# Fitting a minibinder to a strand edge and a helical face

How can a small protein satisfy exposed backbone hydrogen-bonding groups while also covering an uneven, partly greasy surface? That is the problem at this site on a MobA-like NTP transferase domain-containing protein from Sphingomonadales, where a strand edge runs beside helices, with charged residues at the margins.

Target sequence, possibly one domain of the protein: MSESDFAVLLLAAGRGSRFGGGKLAAPLAGKPLSRHASDRLATLPARRHLAICSAQTPELPGFDRLILTPPDAPLATSIATGISTLGPASAVLIALADMPLVPTRHFQALLAAFDGDRIASRVDGRLMVPAVFGCRHFGALLELEGDRGAGALLHDAQGVDLQASLAVDIDTAADLQRVAGAVRCV

Starting binder, 67 residues: MNREFTLSLRVFRLFKRVLRKGKIDDEFIRRLQRRLSEPDPKNFDEDYLRLIKRIAKKYGIELDDDQ

In silico complex, binder last:
Amino acid sequence: MSESDFAVLLLAAGRGSRFGGGKLAAPLAGKPLSRHASDRLATLPARRHLAICSAQTPELPGFDRLILTPPDAPLATSIATGISTLGPASAVLIALADMPLVPTRHFQALLAAFDGDRIASRVDGRLMVPAVFGCRHFGALLELEGDRGAGALLHDAQGVDLQASLAVDIDTAADLQRVAGAVRCV
Amino acid sequence: MNREFTLSLRVFRLFKRVLRKGKIDDEFIRRLQRRLSEPDPKNFDEDYLRLIKRIAKKYGIELDDDQ
Repeated sequence: MSESDFAVLLLAAGRGSRFGGGKLAAPLAGKPLSRHASDRLATLPARRHLAICSAQTPELPGFDRLILTPPDAPLATSIATGISTLGPASAVLIALADMPLVPTRHFQALLAAFDGDRIASRVDGRLMVPAVFGCRHFGALLELEGDRGAGALLHDAQGVDLQASLAVDIDTAADLQRVAGAVRCV
Repeated sequence: MNREFTLSLRVFRLFKRVLRKGKIDDEFIRRLQRRLSEPDPKNFDEDYLRLIKRIAKKYGIELDDDQ
């Protein structure tokens, strides 16, 4: 992957209904939950850092924020909006703001192994985001519907292993408490 | 410098209808990204809508604005 030839698309529009609202702003180890992923992703040399947000999403230094109104945009809507507004890029790294434990070196490994087509995180044999898609897949990403995520486009992609403990997503306040120690170590 | 933009889901749903009724190819995607790559934050929702309407007209796609 050539430097600055890719964009980062961070999906951060979720309201966190099971969390009781305000999930991405909830404190975790001294900063909002969403800042753990966004701070690491902001260190990557992308030509664009774009986050698809709701009004509840905190400021994310290093990212342009595209706010969808009203809140509760389906995941596919967030992805398609991001792809349509991404700007010129040969590839996109798609990541989720509610996965606070994915380390910078994993994002770097995805980019280093990317061959122009697709590469995904492999967690317990499953291929999922974070993932890098070459621009030939942008049409398919634009066509996603409903609550389907980018994982629907990864079933035969290459993978980079990620430990399941680092791939946790936060759904509840209890989830947040369980990861507080680990997030300081990654 | 971190920029902030707003897009209504109503405008985005019109875009999705264009995608369903139109032909999506590499030229379409490049045109879309080129036209939206330097947005004016104060007018982004309206600029997006204007682009959708231009595409619909070019490809003969009828939009129902009252939805």

All structures and binding outcomes here come from calculation, and none has been measured. Each design is compared with its parent, the best design so far. Substitutions are always in the binder, and target residues are identified as such.

## The binder's strand and neighboring helices

Problem: Design 1 changes Asn2 to Thr near the N-terminus, and Leu9 to Phe and Arg20 to Met in the first helix. How does it fare?

Solution: Computed binding goes down. Leu9 nestles against target Leu68, Thr69, Pro70 and Ala73, whereas Phe keeps the backbone bond to Thr69 but lies against target Pro74 and Thr77, perhaps because the ring fits the original niche poorly. Thr2 loses hydrogen bonds to the backbone of target Gly62 and Phe63, and Met20 trades a salt bridge with target Glu145 for contact with Glu143. Any of these could contribute.

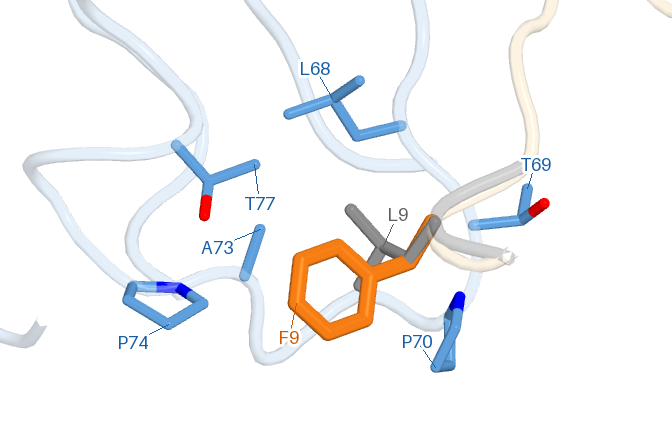
Leu9 to Phe near target Leu68, Thr69, Pro70 and Ala73, with the old side chain gray, the new one orange and the target's residues blue. In every panel, a dashed line is a polar contact in that particular model; a bond that most other predictions lack is treated as absent in the text.

Problem: What follows from Leu7 to Met in the strand, Arg20 to His, and Tyr48 to Ser in the third helix?

Solution: The calculation strongly disfavors design 2 and finds no reliable placement for it. In the parent, Leu7 rests on target Leu68, and Tyr48 hydrogen-bonds to target Ser84 while covering Thr85. Ser is probably too short to do the same, and His is a poor stand-in for the long, charged Arg20.

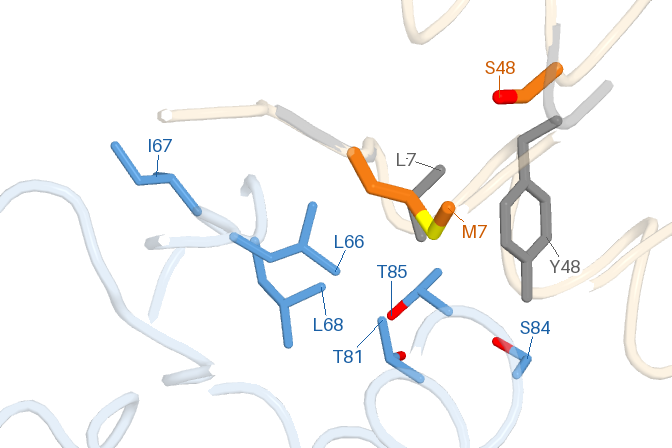
Leu7 to Met and Tyr48 to Ser near target Leu68, Ser84 and Thr85.

Problem: Design 3 combines Glu4 to Gln and Thr6 to Ala in the strand with Leu36 to Ile in the second helix. What happens?

Solution: Computed binding falls sharply, leaving the binding mode uncertain. Gln cannot make Glu4's salt bridge with target Arg65, Ala favors strands less than Thr does, and Ile branches closer to the backbone than Leu36, which lies against target Thr85. These possible causes cannot be separated.

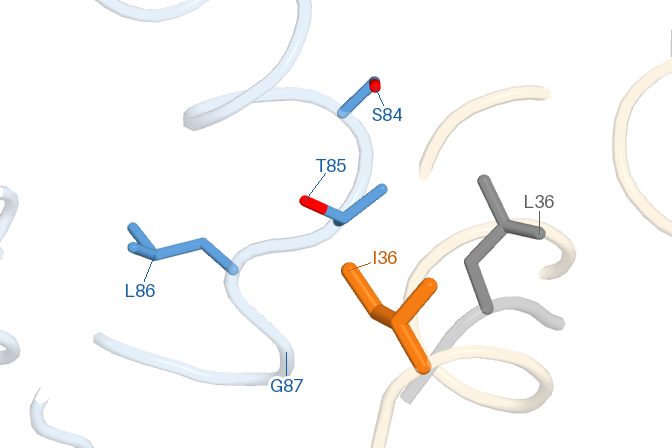
Leu36 to Ile near target Ser84 and Thr85, overlaid on the parent's pose.

Problem: Design 4 makes Leu7 to Gly, Leu36 to Arg and, in the third helix, Phe44 to Leu. Which way does the prediction move?

Solution: It moves far down, and no dependable complex emerges. Gly removes the side chain that meets target Leu68 and may loosen the strand. Arg brings charge to the contact with target Thr85, while Leu offers less surface than Phe44 spreads over target Leu66 and Thr85.

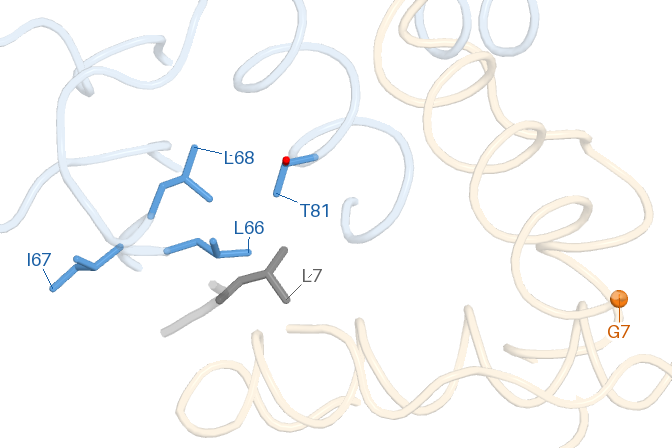
Leu7 to Gly near target Leu66, Ile67 and Leu68, overlaid on the parent's pose.

Problem: How does design 5 respond to Leu7 to Asp, with Phe12 to Arg and Phe15 to Ala in the first helix?

Solution: It is heavily disfavored by the calculation, with no trustworthy pose. The parent's Phe12 covers target Thr77, Ala80 and Thr81, and Phe15 meets target Ser84 and Leu142. Burying charges at positions 7 and 12 would be costly, and Ala probably leaves a gap.

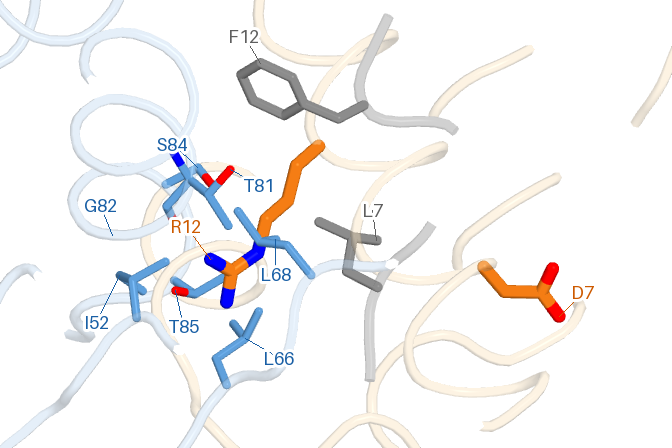
Leu7 to Asp and Phe12 to Arg near target Leu68 and Thr81, overlaid on the parent's pose.

Problem: Design 6 carries Phe5 to Arg and Leu7 to Asn in the strand, plus Phe15 to Ser. What is the result?

Solution: Computed binding drops steeply, and the binder's position is unresolved. In the parent, positions 5 and 7 pair through their backbones with target Arg65, Ile67 and Thr69. Polar residues could still form those bonds, so lost nonpolar surface, here and at position 15, is the likelier explanation.

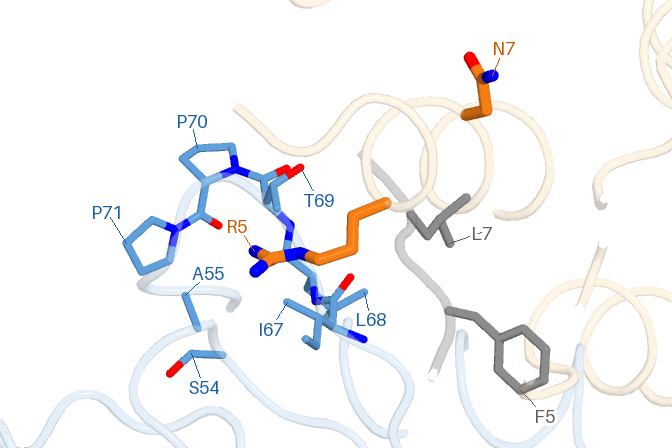
Phe5 to Arg and Leu7 to Asn near target Ile67, Leu68 and Thr69, overlaid on the parent's pose.

Problem: What do Glu4 to Asp, Phe5 to Tyr and Phe12 to Asp do in design 7?

Solution: The calculation strongly disfavors them and cannot settle on a complex. Asp4 shortens the acid facing target Arg65, and Tyr5 adds a hydroxyl to the ring beside target Asp64. Asp12 is the most drastic change, putting a charge where a ring covered the target helix, though its effect is not isolated.

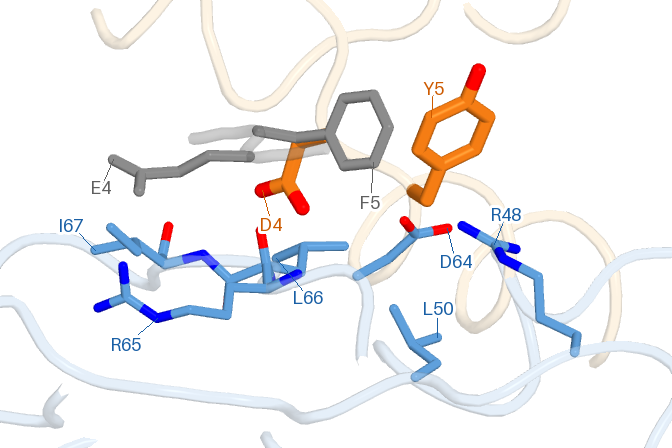
Phe5 to Tyr and Glu4 to Asp near target Asp64, Arg65 and Ile67, overlaid on the parent's pose.

Problem: Design 8 joins Glu4 to Asp, Leu7 to Gln and Phe44 to Leu. How does it compare?

Solution: Computed binding is much lower, again without a credible placement. Gln puts a polar amide where Leu7 meets target Leu68, and the smaller Leu44 may cover target Leu66 and Thr85 less fully. The shorter acid at position 4 may also matter.

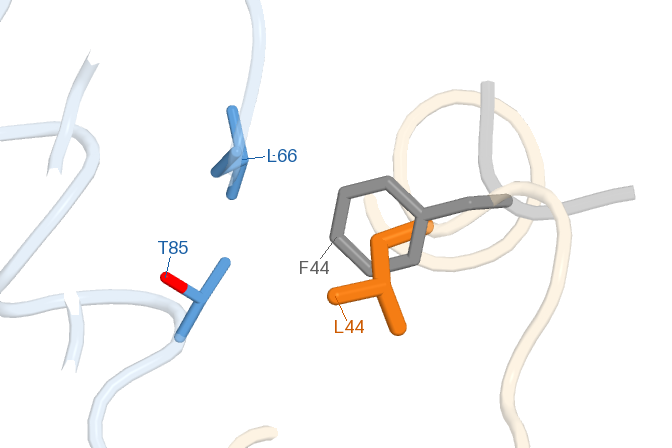
Phe44 to Leu near target Leu66 and Thr85, overlaid on the parent's pose.

## The N-terminal segment and its surroundings

Problem: Design 9 changes Met1 to Gly at the terminus, and Thr6 to Val and Ser8 to Pro in the strand. What is predicted?

Solution: Computed binding goes up, and design 9 becomes the parent, carrying all three substitutions forward. These positions only graze the target before and after, so their own contacts do not explain the gain. Val suits strands and Pro restricts the backbone, which may help hold the binding shape. Elsewhere, Asn2 gains a backbone-to-backbone bond with target Phe63 and Ser37 reaches target Pro88, while Gln33 loses its bond to target Ile83.

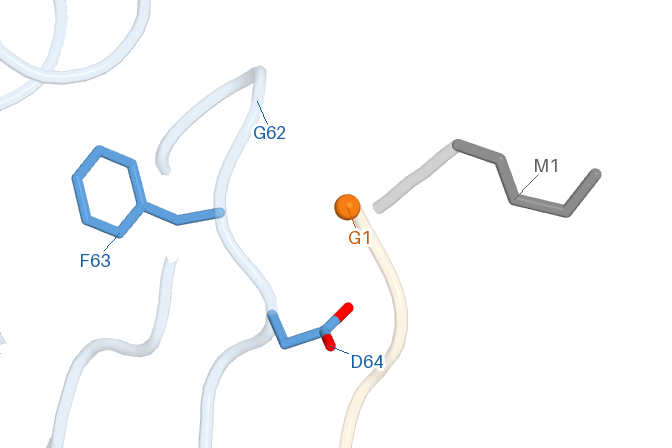
Met1 to Gly near target Gly62, Phe63 and Asp64, with the old binder overlaid on the new pose.

Problem: What becomes of this parent with Glu4 to Gln, Leu7 to Tyr and Phe15 to Glu?

Solution: Design 10 is strongly disfavored by the calculation, and its pose is unreliable. Gln gives up the charge that pairs with target Arg65, Tyr may crowd target Leu68, and Glu brings an acid toward nonpolar target Leu142.

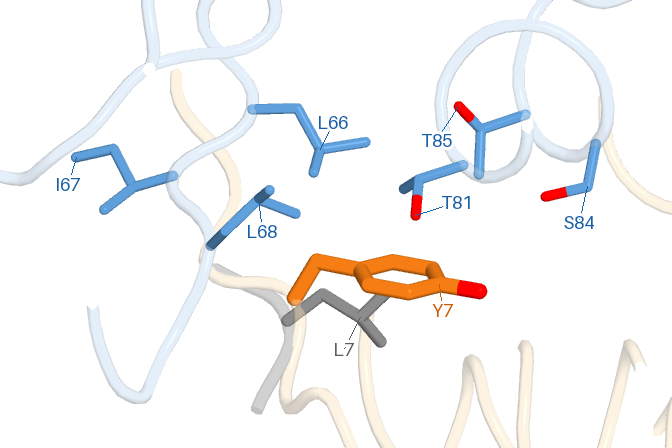
Leu7 to Tyr near target Leu66, Leu68 and Thr81.

Problem: Design 11 makes Arg3 to Lys and Ser37 to Ala in loops, and Lys21 to Glu in the first helix. What is the effect?

Solution: Computed binding is essentially unchanged, so the parent stays. Lys3 keeps the backbone bonds to target Asp64 and Arg65. It loses the salt bridge with Asp64 but also escapes the like charge of target Arg48, and these effects may cancel. Position 21 has no lasting target contact either way, and Ala37 still meets target Pro88. Arg20's bridge to target Glu145 disappears with no evident net cost.

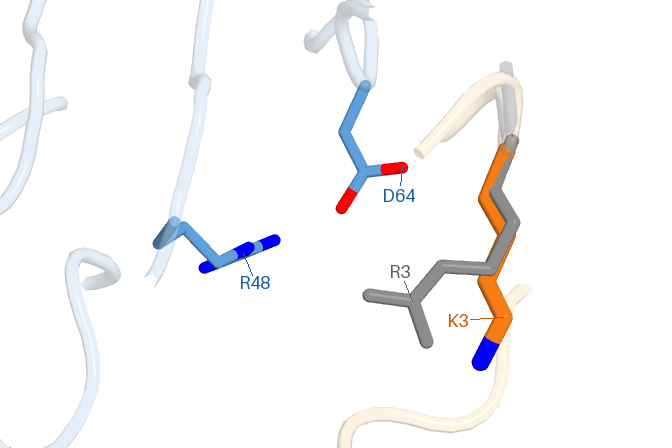
Arg3 to Lys near target Arg48 and Asp64.

Problem: How do Glu4 to Asp, Arg20 to His and Phe44 to Tyr fare in design 12?

Solution: The calculation disfavors this design. Asp4 keeps the salt bridge with target Arg65, and Tyr44 keeps the ring's contacts while adding a hydrogen bond to target Thr85. However, His20 no longer reaches target Glu145, and Tyr48 slips off Thr85. Since design 11 tolerates losing the Glu145 bridge, that loss alone is an uncertain explanation.

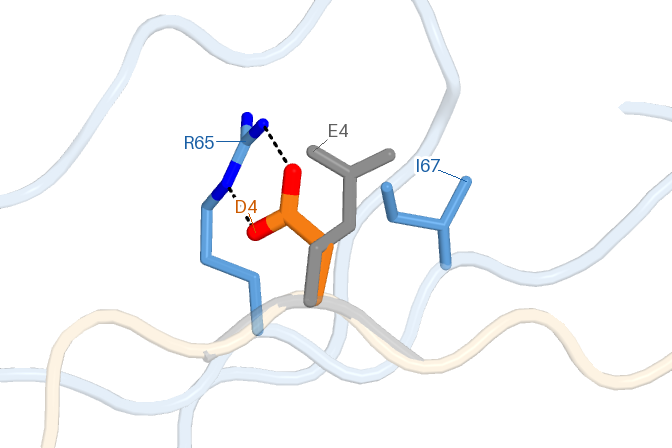
Glu4 to Asp near target Arg65 and Ile67.

Problem: Design 13 has Asn2 to Pro, Phe5 to Tyr and Tyr48 to Leu. Where does it stand?

Solution: Computed binding goes far down. Pro has neither a backbone NH nor a side-chain amide, and Asn2's bonds to target Gly62, Phe63 and Asp64 vanish. Tyr5 preserves strand pairing and contact with target Leu66 but leaves Asp64. Leu48 loses hold of target Ser84 and Thr85, so the interface probably suffers in separate places.

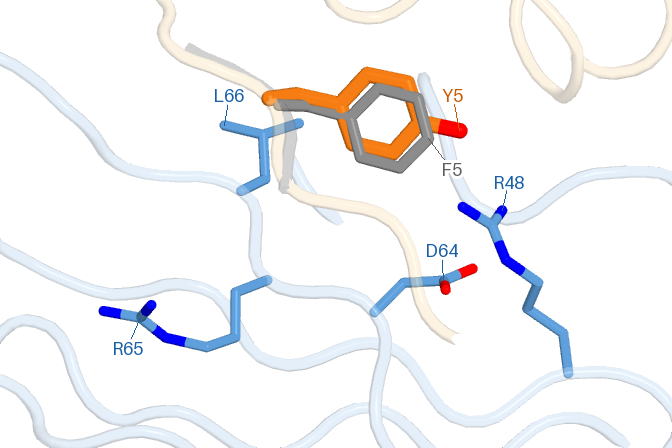
Phe5 to Tyr near target Arg48, Asp64, Arg65 and Leu66.

## The helical face and adjoining strand

Problem: What does the calculation make of design 14, with Phe5 to Met, and Phe28 to Ile and Leu32 to Asp in the second helix?

Solution: It disfavors the design by a wide margin. Met5 keeps the backbone pairing but loses target Leu66. Ile28 gives up a faint touch on target Leu142, and Asp32 abandons Leu32's contact with target Ser84. Ile29 and Ser37 also lose their partners, target Phe138 and Pro88, suggesting that the second helix shifts.

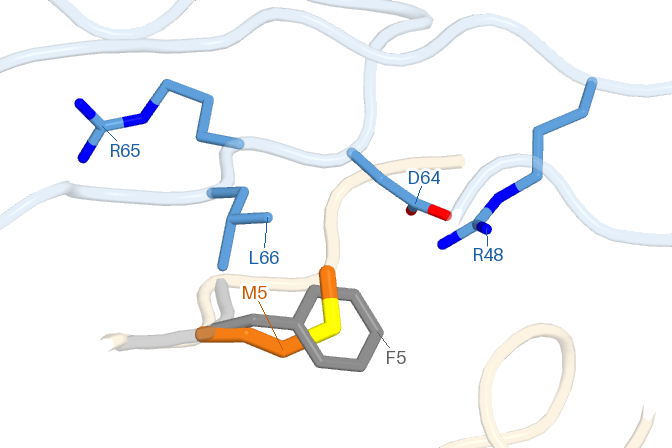
Phe5 to Met near target Asp64, Arg65 and Leu66.

Problem: Design 15 introduces Gly1 to Phe, Leu9 to Asp and, in the second helix, Ile29 to Met. What follows?

Solution: Computed binding declines sharply. Asp9 keeps the backbone bond to target Thr69, but its short, charged side chain meets only target Pro70, leaving Leu68 and Ala73. Together with design 1, this suggests that Leu suits the niche in both shape and polarity. Phe1 finds no stable partner, and Asn2 loses bonds to target Phe63 and Asp64. Met29 adds target Leu142 to its contact with Phe138, without rescuing the design.

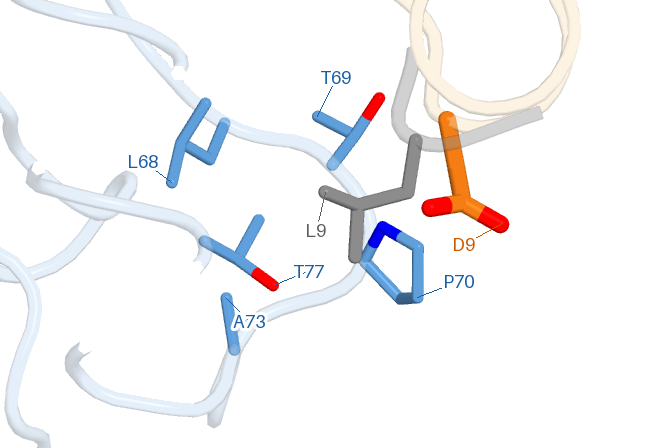
Leu9 to Asp near target Leu68, Thr69, Pro70 and Ala73.

Problem: Design 16 pairs Phe12 to Met and Lys16 to Leu in the first helix with Ser37 to Ala. What is the outcome?

Solution: It is favored by the calculation and replaces the parent. Met12 covers target Thr77, Ala80 and Thr81 as Phe did, staying nonpolar, unlike the Arg and Asp tried there. Leu16 gives up a salt bridge with target Glu145 and bonds to the backbone of target Leu142 and Leu144, and only brushes the target. Ala37 stays on target Pro88, while Leu7 gains target Leu66 and Phe15 loses Leu142. The contacts do not clearly explain the gain, although flexible Met may settle better against the helix.

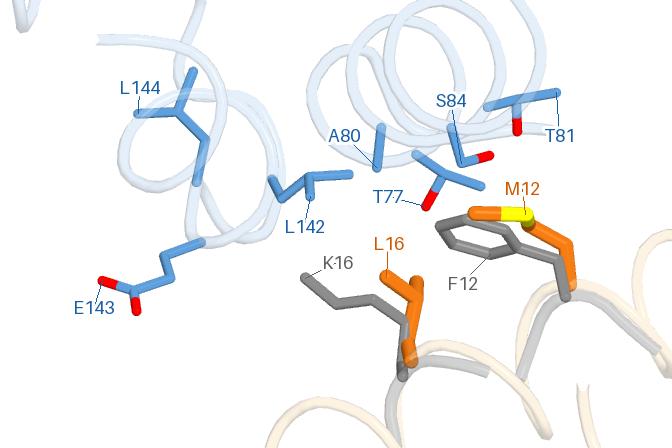
Phe12 to Met and Lys16 to Leu near target Thr77, Ala80, Thr81 and Leu142.

## The whole interface

Design 16 is the best overall, with a confidently modelled interface and computed binding far above the start. It carries Gly1, Val6, Pro8, Met12, Leu16 and Ala37.

Its sequence: GNREFVLPLRVMRLFLRVLRKGKIDDEFIRRLQRRLAEPDPKNFDEDYLRLIKRIAKKYGIELDDDQ

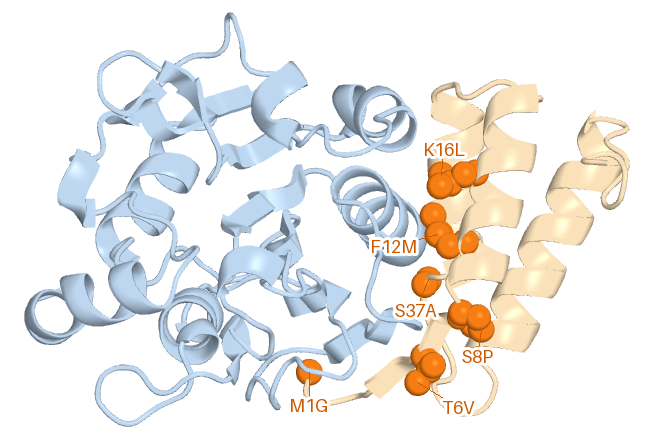
The whole final complex, with the target pale blue, the binder pale orange and side chains that differ from the start as orange spheres.

Because the substitutions come in groups, preferences at single positions are inferences. The predictions favor backbone pairing from binder positions 2 to 9 along target Phe63 to Thr69, with hydrogen-bonding Asn2 and an acid at position 4 facing target Arg65. Phe5, Leu7 and Leu9 supply nonpolar cover around target Leu66 and Leu68, and every design that replaces one of them is disfavored.

On the helical face, the predictions favor a nonpolar residue such as Met at position 12. Phe15, Leu32, Leu36, Phe44 and Tyr48 gather around target Ser84 and Thr85, with Tyr48 adding a hydrogen bond, while Leu19 and Ile29 cover target Leu142 and Phe138. The salt bridges made by Arg3 and Lys16 appear more negotiable. What the predictions advise against is Pro at position 2, and charged or much smaller side chains at the nonpolar contacts.